Substitutions in an antibody Fv against the nibrin BRCT domain

The target was the BRCT domain of nibrin from Pongo abelii: KFRIEYEPLVACSSCLDVSGKTALNQAILQLGGFTVNNWTEECTHLVMVSVKVTIKTICALICGRPIVKPEYFTEFL

The starting Fv, numbered sequentially along each chain, was: VH: QVQLVQSGAEVKKPGASVKVSCKAFGYTSTNYVMHWVRQAPGQGLEWVGWIYFKLGITRYAQKFQGRVTMTRDTSISTAYMELSRLRSDDTAVYYCARRKLKRFSIYLAYWGQGTMVTVSS VL: DIQMTQSPSSVSASVGDRVTIACQASQSIGIYLNWYQQRPGKAPQLLIYKASTLHSGVPSRFSGSGSGTDFTLTINSLQPEDFATYYCQQSLNESLTFGGGTKLEIK

Predicted starting complex, target first:
Amino acid sequence: KFRIEYEPLVACSSCLDVSGKTALNQAILQLGGFTVNNWTEECTHLVMVSVKVTIKTICALICGRPIVKPEYFTEFL
Amino acid sequence: QVQLVQSGAEVKKPGASVKVSCKAFGYTSTNYVMHWVRQAPGQGLEWVGWIYFKLGITRYAQKFQGRVTMTRDTSISTAYMELSRLRSDDTAVYYCARRKLKRFSIYLAYWGQGTMVTVSS
Amino acid sequence: DIQMTQSPSSVSASVGDRVTIACQASQSIGIYLNWYQQRPGKAPQLLIYKASTLHSGVPSRFSGSGSGTDFTLTINSLQPEDFATYYCQQSLNESLTFGGGTKLEIK
């Protein structure tokens, strides 16, 4: 069968404190991805503790990307 | 076999900038992360930062924020590290080291030969 | 940042000896610790990742153990090519940090 290249997780967070950003970064790193501070078209997920209307929320919806809680990633570890 | 070949040694004066290149041979996928690690003479290893080769996403050690820029050129499989406003304590061998972008694979398996950068007046 | 402390800073040993090198993290890093070997004048080479997994091609005389904050690299039956400097490195945080190194010298 053909070889398939791994597609990275690119997670942008909104409204996470320092502890939450650190935990997210550690999880995303081990899952073969990156956290970013600002939304870009390359982002695969927006991470929020609770869904609020922000510029990032609107960007995620426009790009058709899921908005998830931090626990979404840590359960994969 | 994967090889990382770095540009030659550089001698710079304080206040100047240096740009080190690291070219990948034998495996040209862009789906990898290139790290930069330096080692001052007789000293240990110090992480400078990384760049994801495919998308150009970067992260820099806090110590180097504002002085380091990492870029890449995917057409020639080459990563670059530029360090500005050089000081004598920036004298070091600068290594590129790559890791595959893969789950649970945060280790540096392939290293370049190193580039000596000497900063002296 | 997570600080990594290695001990001893140097050790003298003979071919055939068993040597252990310690590495301590300033906070728990689970098993996310790697070991590298650096021969004089050469780039570092990966030995062990995730505390205890040998990298491909690494001789079985090398082993790693530990979790949390305390880690050990063991070299059984030293060979002449093993006289080098050894570094631990945490991989829990993306801001990678290395220990100060342990130089293994011929006695």

All structures were computer models, and every effect on binding was predicted from them rather than measured.

The first mutant changed N to S at position 93 and E to T at position 94 of the light chain, and was predicted to weaken binding greatly. Light N93 had hydrogen bonded to target Q26, and light E94 to target N25. The replacements reached only target L29, with S93 just grazing it, so they were probably too short for these polar partners on the helix.

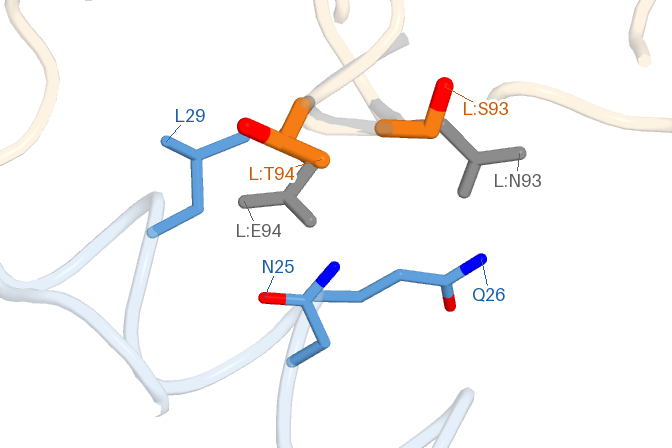
Light N to S at position 93 and E to T at position 94, with old side chains gray, new ones orange, and target N25, Q26 and L29 blue. Each close-up shows one of several predicted models, with close polar atoms joined by dashes; the text follows the consensus of the predictions, so the two can differ.

Heavy R to M at position 103, with light L to D at position 92, was predicted to weaken binding sharply. Heavy R103 had rested against target Y6 and L31, and light L92 against target Q26. The mutant could not be placed reliably on the target, so there were no new contacts to show which substitution mattered.

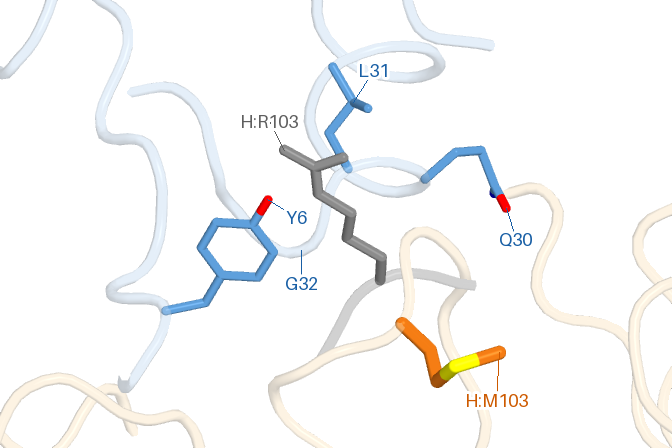
Heavy R to M at position 103, with target Y6, Q30, L31 and G32.

Changing L to I at position 55 and L to N at position 101 of the heavy chain left predicted binding about the same. Heavy I55 still met target E42, but N101 gave up the leucine's packing against target P8, G32 and F34. New contacts may have compensated, including a salt bridge from heavy K54 to target E42 and a hydrogen bond from heavy R99 to the backbone of target G32. The starting design remained the running best.

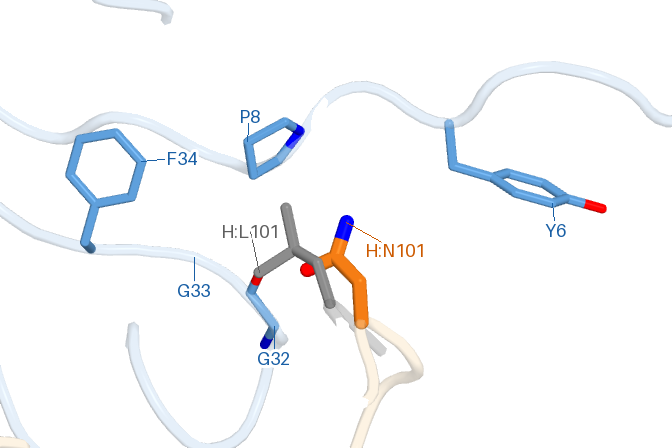
Heavy L to N at position 101, with target Y6, P8, G32, G33 and F34.

Next came I to L at position 57 and I to V at position 106 of the heavy chain, which were predicted to strengthen binding. Heavy I57 had only skimmed target V10, F34 and V36, whereas leucine settled against F34. Heavy V106 kept the contact with target L29 and added target Q30. These hydrophobic shapes apparently fitted better, although their contributions could not be separated. This mutant became the running best.

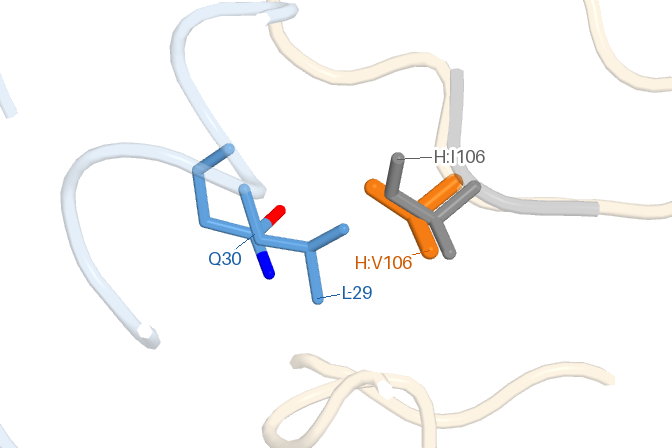
Heavy I to V at position 106, with target L29 and Q30.

On that background, heavy Y to A at position 52 and F to Y at position 104 made no appreciable difference to predicted binding. Heavy A52 lost target P8 but kept F34, and heavy Y104 reproduced the phenylalanine's contacts with target Q30 and L77. Heavy L55 gained packing against target F34, and heavy L57 against target V36, perhaps making up for the missing ring.

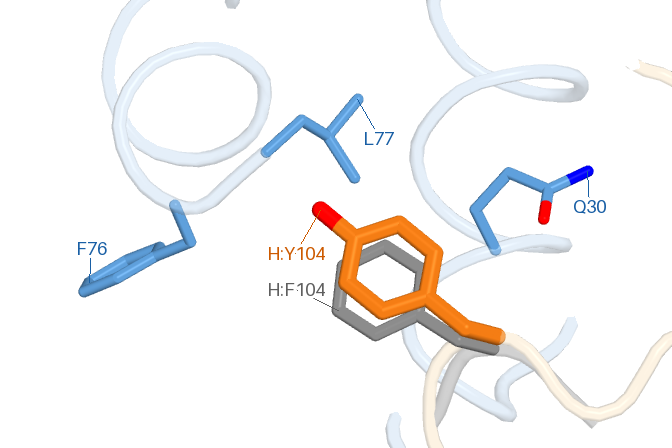
Heavy F to Y at position 104, with target Q30, F76 and L77.

A mutant with heavy R to Y at position 103 and F to W at position 104 was predicted to weaken binding severely. In the running best, heavy R103 hydrogen bonded to the backbone of target F76. Tyrosine lost that bond while staying against target L31. Heavy W104 kept the backbone bond to target Q30 but no longer packed against Q30 or L77, suggesting that the larger ring fitted poorly.

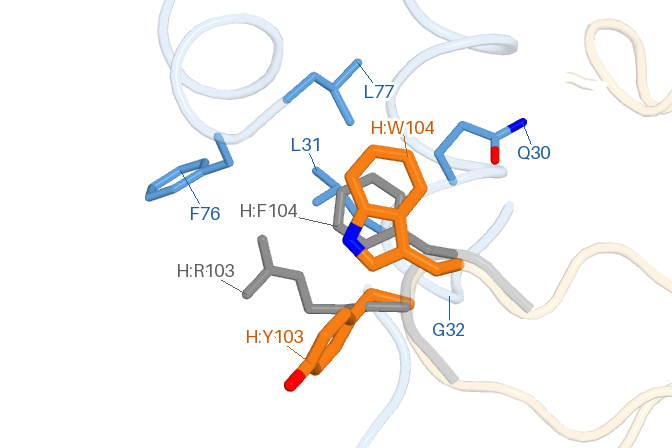
Heavy R to Y at position 103 and F to W at position 104, with target Q30, L31, F76 and L77.

Replacing two heavy chain leucines, L to N at position 55 and L to P at position 57, was predicted to weaken binding. Heavy N55 added a hydrogen bond to target E42, and P57 still met target F34, but heavy V33 lost its contact with that ring. Proline may have distorted the loop, or the new bond may not have repaid the cost of taking polar groups out of water.

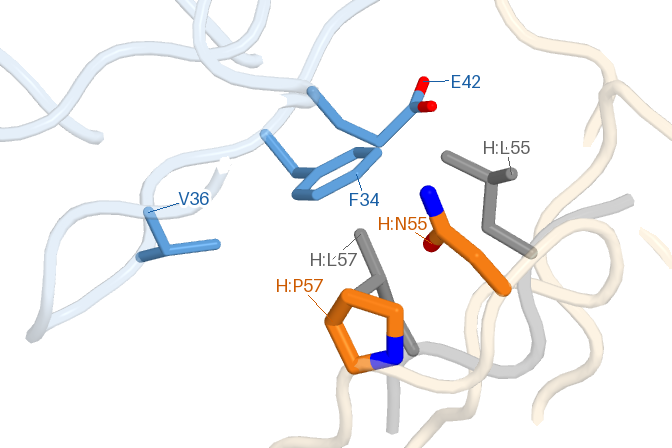
Heavy L to N at position 55 and L to P at position 57, with target F34, V36 and E42.

With heavy F to G at position 104 and V to I at position 106, the prediction was weaker binding. Glycine preserved the backbone hydrogen bond to target Q30 but had no side chain to lay against Q30 and L77. Heavy I106, a return to the starting residue, touched target L29 but not Q30. Thinner packing around target Q30 was the likely cost.

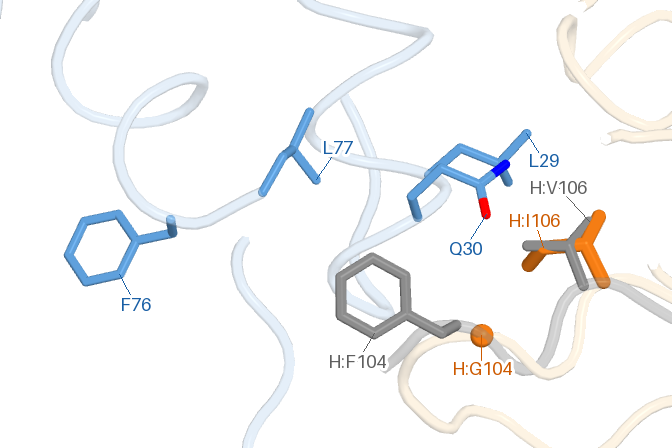
Heavy F to G at position 104 and V to I at position 106, with target L29, Q30, F76 and L77.

Heavy R to M at position 99 and R to T at position 103 were together predicted to weaken binding greatly. Heavy R99 had only brushed target L29, while R103 had engaged target L31 and the F76 backbone. No dependable model of the complex emerged. The result fitted a need for arginine at heavy 103, without isolating it.

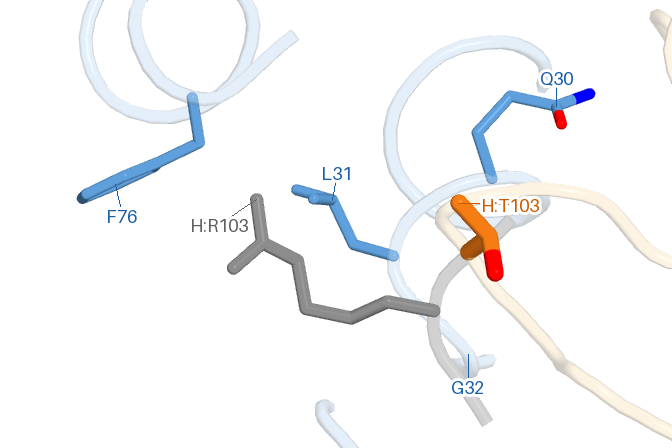
Heavy R to T at position 103, overlaid on the running best's pose, with target Q30, L31, G32 and F76.

The next mutant, heavy N to A at position 31 and K to H at position 102, was predicted to weaken binding. Alanine could not make the asparagine's hydrogen bond to the backbone of target Y6, and histidine, like the lysine before it, made only glancing contact. Heavy L101 also came away from target F34, and heavy F104 lost its packing against target Q30. Gains elsewhere apparently did not cover these losses.

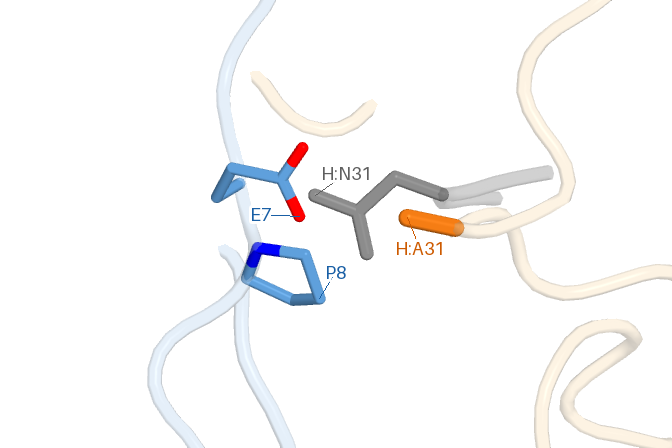
Heavy N to A at position 31, with the earlier binder overlaid on the mutant's pose beside target E7 and P8.

Combining heavy L to W at position 101 with light E to S at position 94 was predicted to weaken binding substantially. Tryptophan left target P8 and F34 for L31 and a hydrogen bond to the Q30 backbone, while light S94 lost target N25. The whole binder shifted, breaking the backbone bond between heavy F104 and target Q30. The bulky ring may not have fitted the original arrangement.

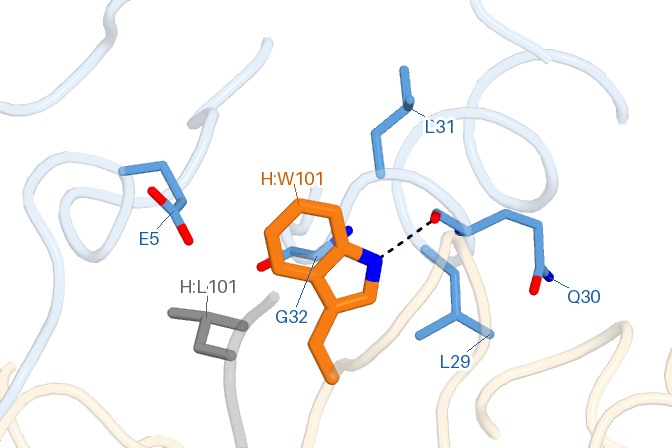
Heavy L to W at position 101, with the earlier binder overlaid on the mutant's pose beside target E5, L29, Q30, L31 and G32.

For heavy T to F at position 28 and Y to K at position 52, the prediction was much weaker binding. Heavy T28 had hydrogen bonded to target R3, and Y52 had lain against target P8 and F34. The mutant's placement was uncertain, but phenylalanine has no hydroxyl for that bond, and lysine's charge may have suited the nonpolar patch less well than alanine had.

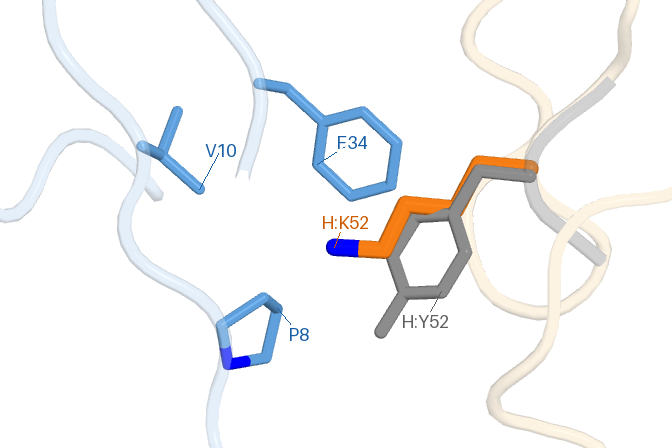
Heavy Y to K at position 52, overlaid on the running best's pose, with target P8, V10 and F34.

Heavy N to S at position 31 and L to Y at position 101 were predicted to weaken binding. Serine traded the hydrogen bond to the target Y6 backbone for one to E7. Tyrosine found no stable contact in place of the leucine's, and heavy R103 and F104 lost their packing too, which suggested that a large ring at heavy 101 unsettled the loop.

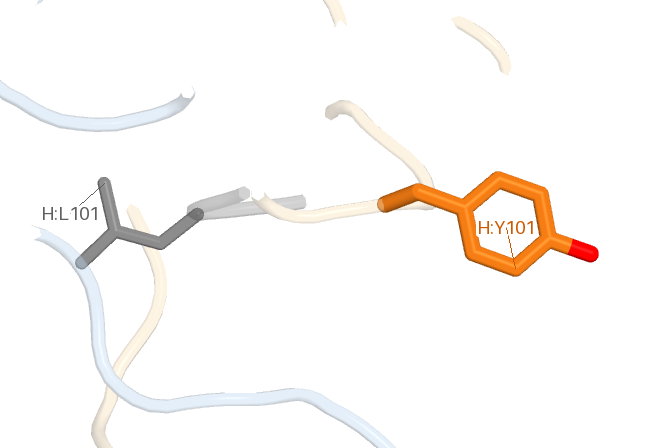
Heavy L to Y at position 101, with the earlier binder overlaid on the mutant's pose and no target residue near enough to draw.

Pairing heavy R to Y at position 103 with light N to Y at position 93 was predicted to weaken binding sharply. Heavy Y103 lost target L31 and the bond to the F76 backbone, and light Y93 leaned on target Q26 without hydrogen bonding to it. Heavy L101 also lost its packing against target P8, G32 and F34. Aromatic bulk seemed a poor replacement for well-placed polar groups.

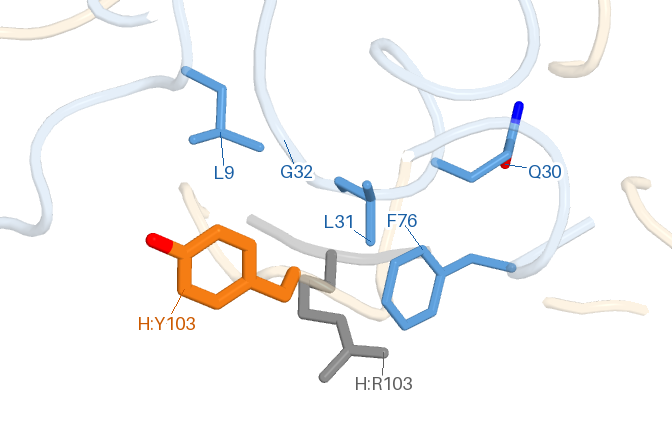
Heavy R to Y at position 103, with target L9, Q30, L31, G32 and F76.

A mutant carrying heavy L to P at position 101 and K to R at position 102 was predicted to strengthen binding, and it became the running best. The contacts did not readily explain this. Proline kept target F34 but lost P8 and G32, and heavy R102 sat near the like charge of target R3. Heavy L57 gained target V36, while heavy V106 lost target Q30. Proline may have stiffened the loop in a useful shape, but neither substitution was tried alone.

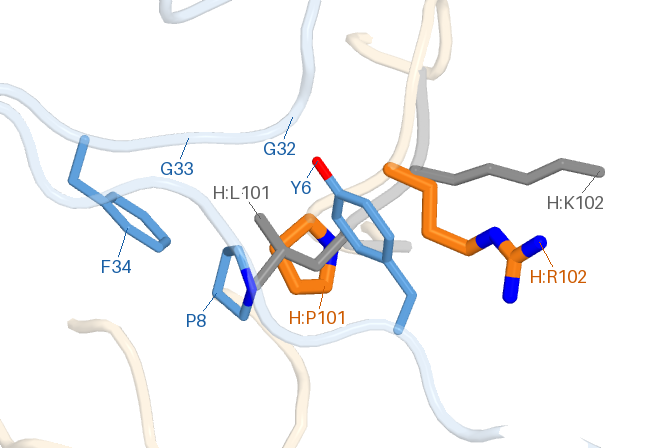
Heavy L to P at position 101 and K to R at position 102, with target Y6, P8, G32, G33 and F34.

Made on this new running best, heavy W to M at position 50 and light Y to K at position 32 were predicted to weaken binding greatly. Heavy W50 had packed against target F34, and light Y32 against target Q30. The mutant had no reliable placement, possibly because flexible chains could not stand in for broad aromatic surfaces.

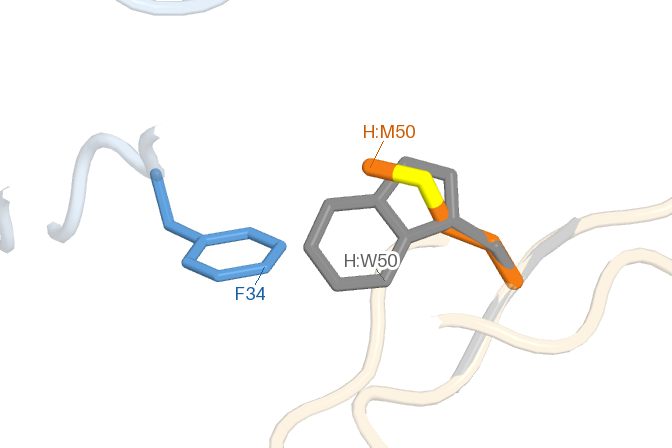
Heavy W to M at position 50, overlaid on the running best's pose, with target F34.

Heavy W to L at position 50 and Y to V at position 52 gave a prediction of far weaker binding. Both original rings had bordered target F34, with Y52 also covering target P8. Shrinking them together probably removed too much of the pocket around F34, though the modelled complex was too uncertain to show it.

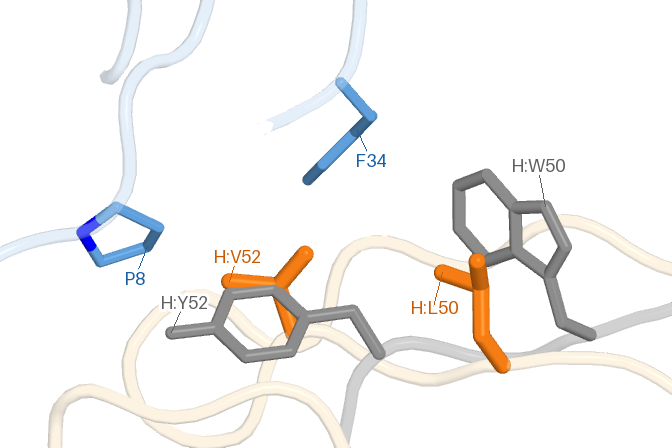
Heavy W to L at position 50 and Y to V at position 52, with target P8 and F34.

Heavy W to L at position 50, this time with heavy R to Y at position 59, was predicted to weaken binding severely. The pair removed the tryptophan beside target F34 and the arginine that had hydrogen bonded to the backbone of target T35. No trustworthy pose resulted. Every mutant lacking heavy W50 had fared this way, which pointed to that ring, although each carried a second substitution.

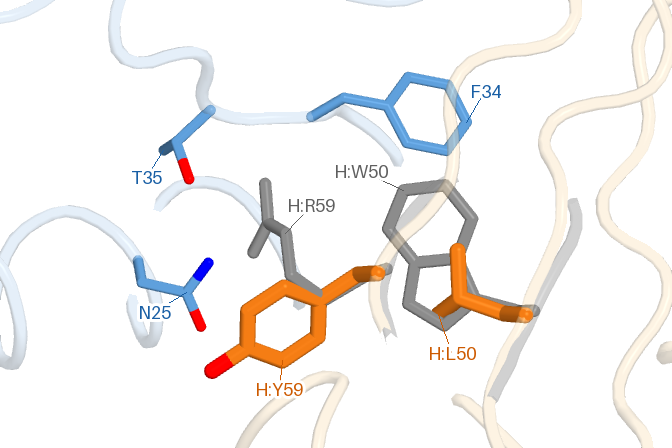
Heavy W to L at position 50 and R to Y at position 59, overlaid on the running best's pose, with target N25, F34 and T35.

The best design overall was predicted to bind more strongly than the start. It carried I to L at position 57, L to P at position 101, K to R at position 102 and I to V at position 106, all in the heavy chain: VH: QVQLVQSGAEVKKPGASVKVSCKAFGYTSTNYVMHWVRQAPGQGLEWVGWIYFKLGLTRYAQKFQGRVTMTRDTSISTAYMELSRLRSDDTAVYYCARRKPRRFSVYLAYWGQGTMVTVSS VL: DIQMTQSPSSVSASVGDRVTIACQASQSIGIYLNWYQQRPGKAPQLLIYKASTLHSGVPSRFSGSGSGTDFTLTINSLQPEDFATYYCQQSLNESLTFGGGTKLEIK

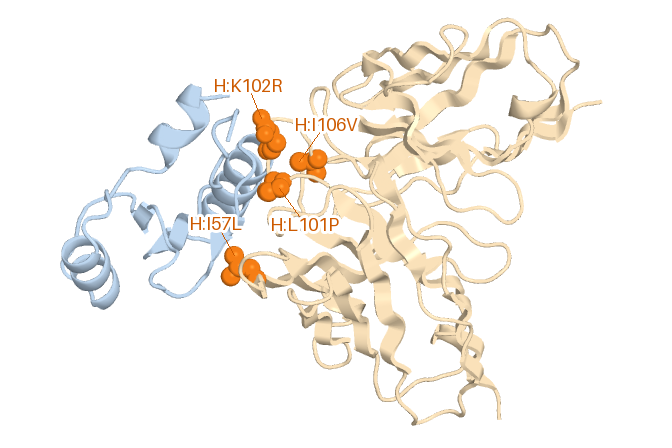
The final complex, with the target pale blue, the binder pale orange and the side chains that differ from the start as orange spheres.

The predictions favored a binder that surrounded target F34 with nonpolar side chains: heavy V33, W50, Y52, L57 and P101. Tryptophan appeared important at heavy 50, whereas heavy 52 tolerated alanine in one pairing. Around target L29 to L31, F76 and L77, they favored arginine at heavy 103 for its bond to the target backbone, phenylalanine or tyrosine at heavy 104, a compact valine at heavy 106 and the ring of light Y32. They also favored keeping the polar contacts, with light N93 and E94 facing target Q26 and N25, and heavy N31 and R59 reaching the target backbone at Y6 and T35. Heavy K54 formed a salt bridge with target E7 but was never varied.

The substitutions to avoid, on these predictions, were large aromatics at heavy 101, glycine or tryptophan at heavy 104, lysine in place of the interface tyrosines, shorter side chains at light 93 and 94, and those that removed heavy W50 or R103. Because substitutions always came in pairs, each of these single-position preferences remained an inference.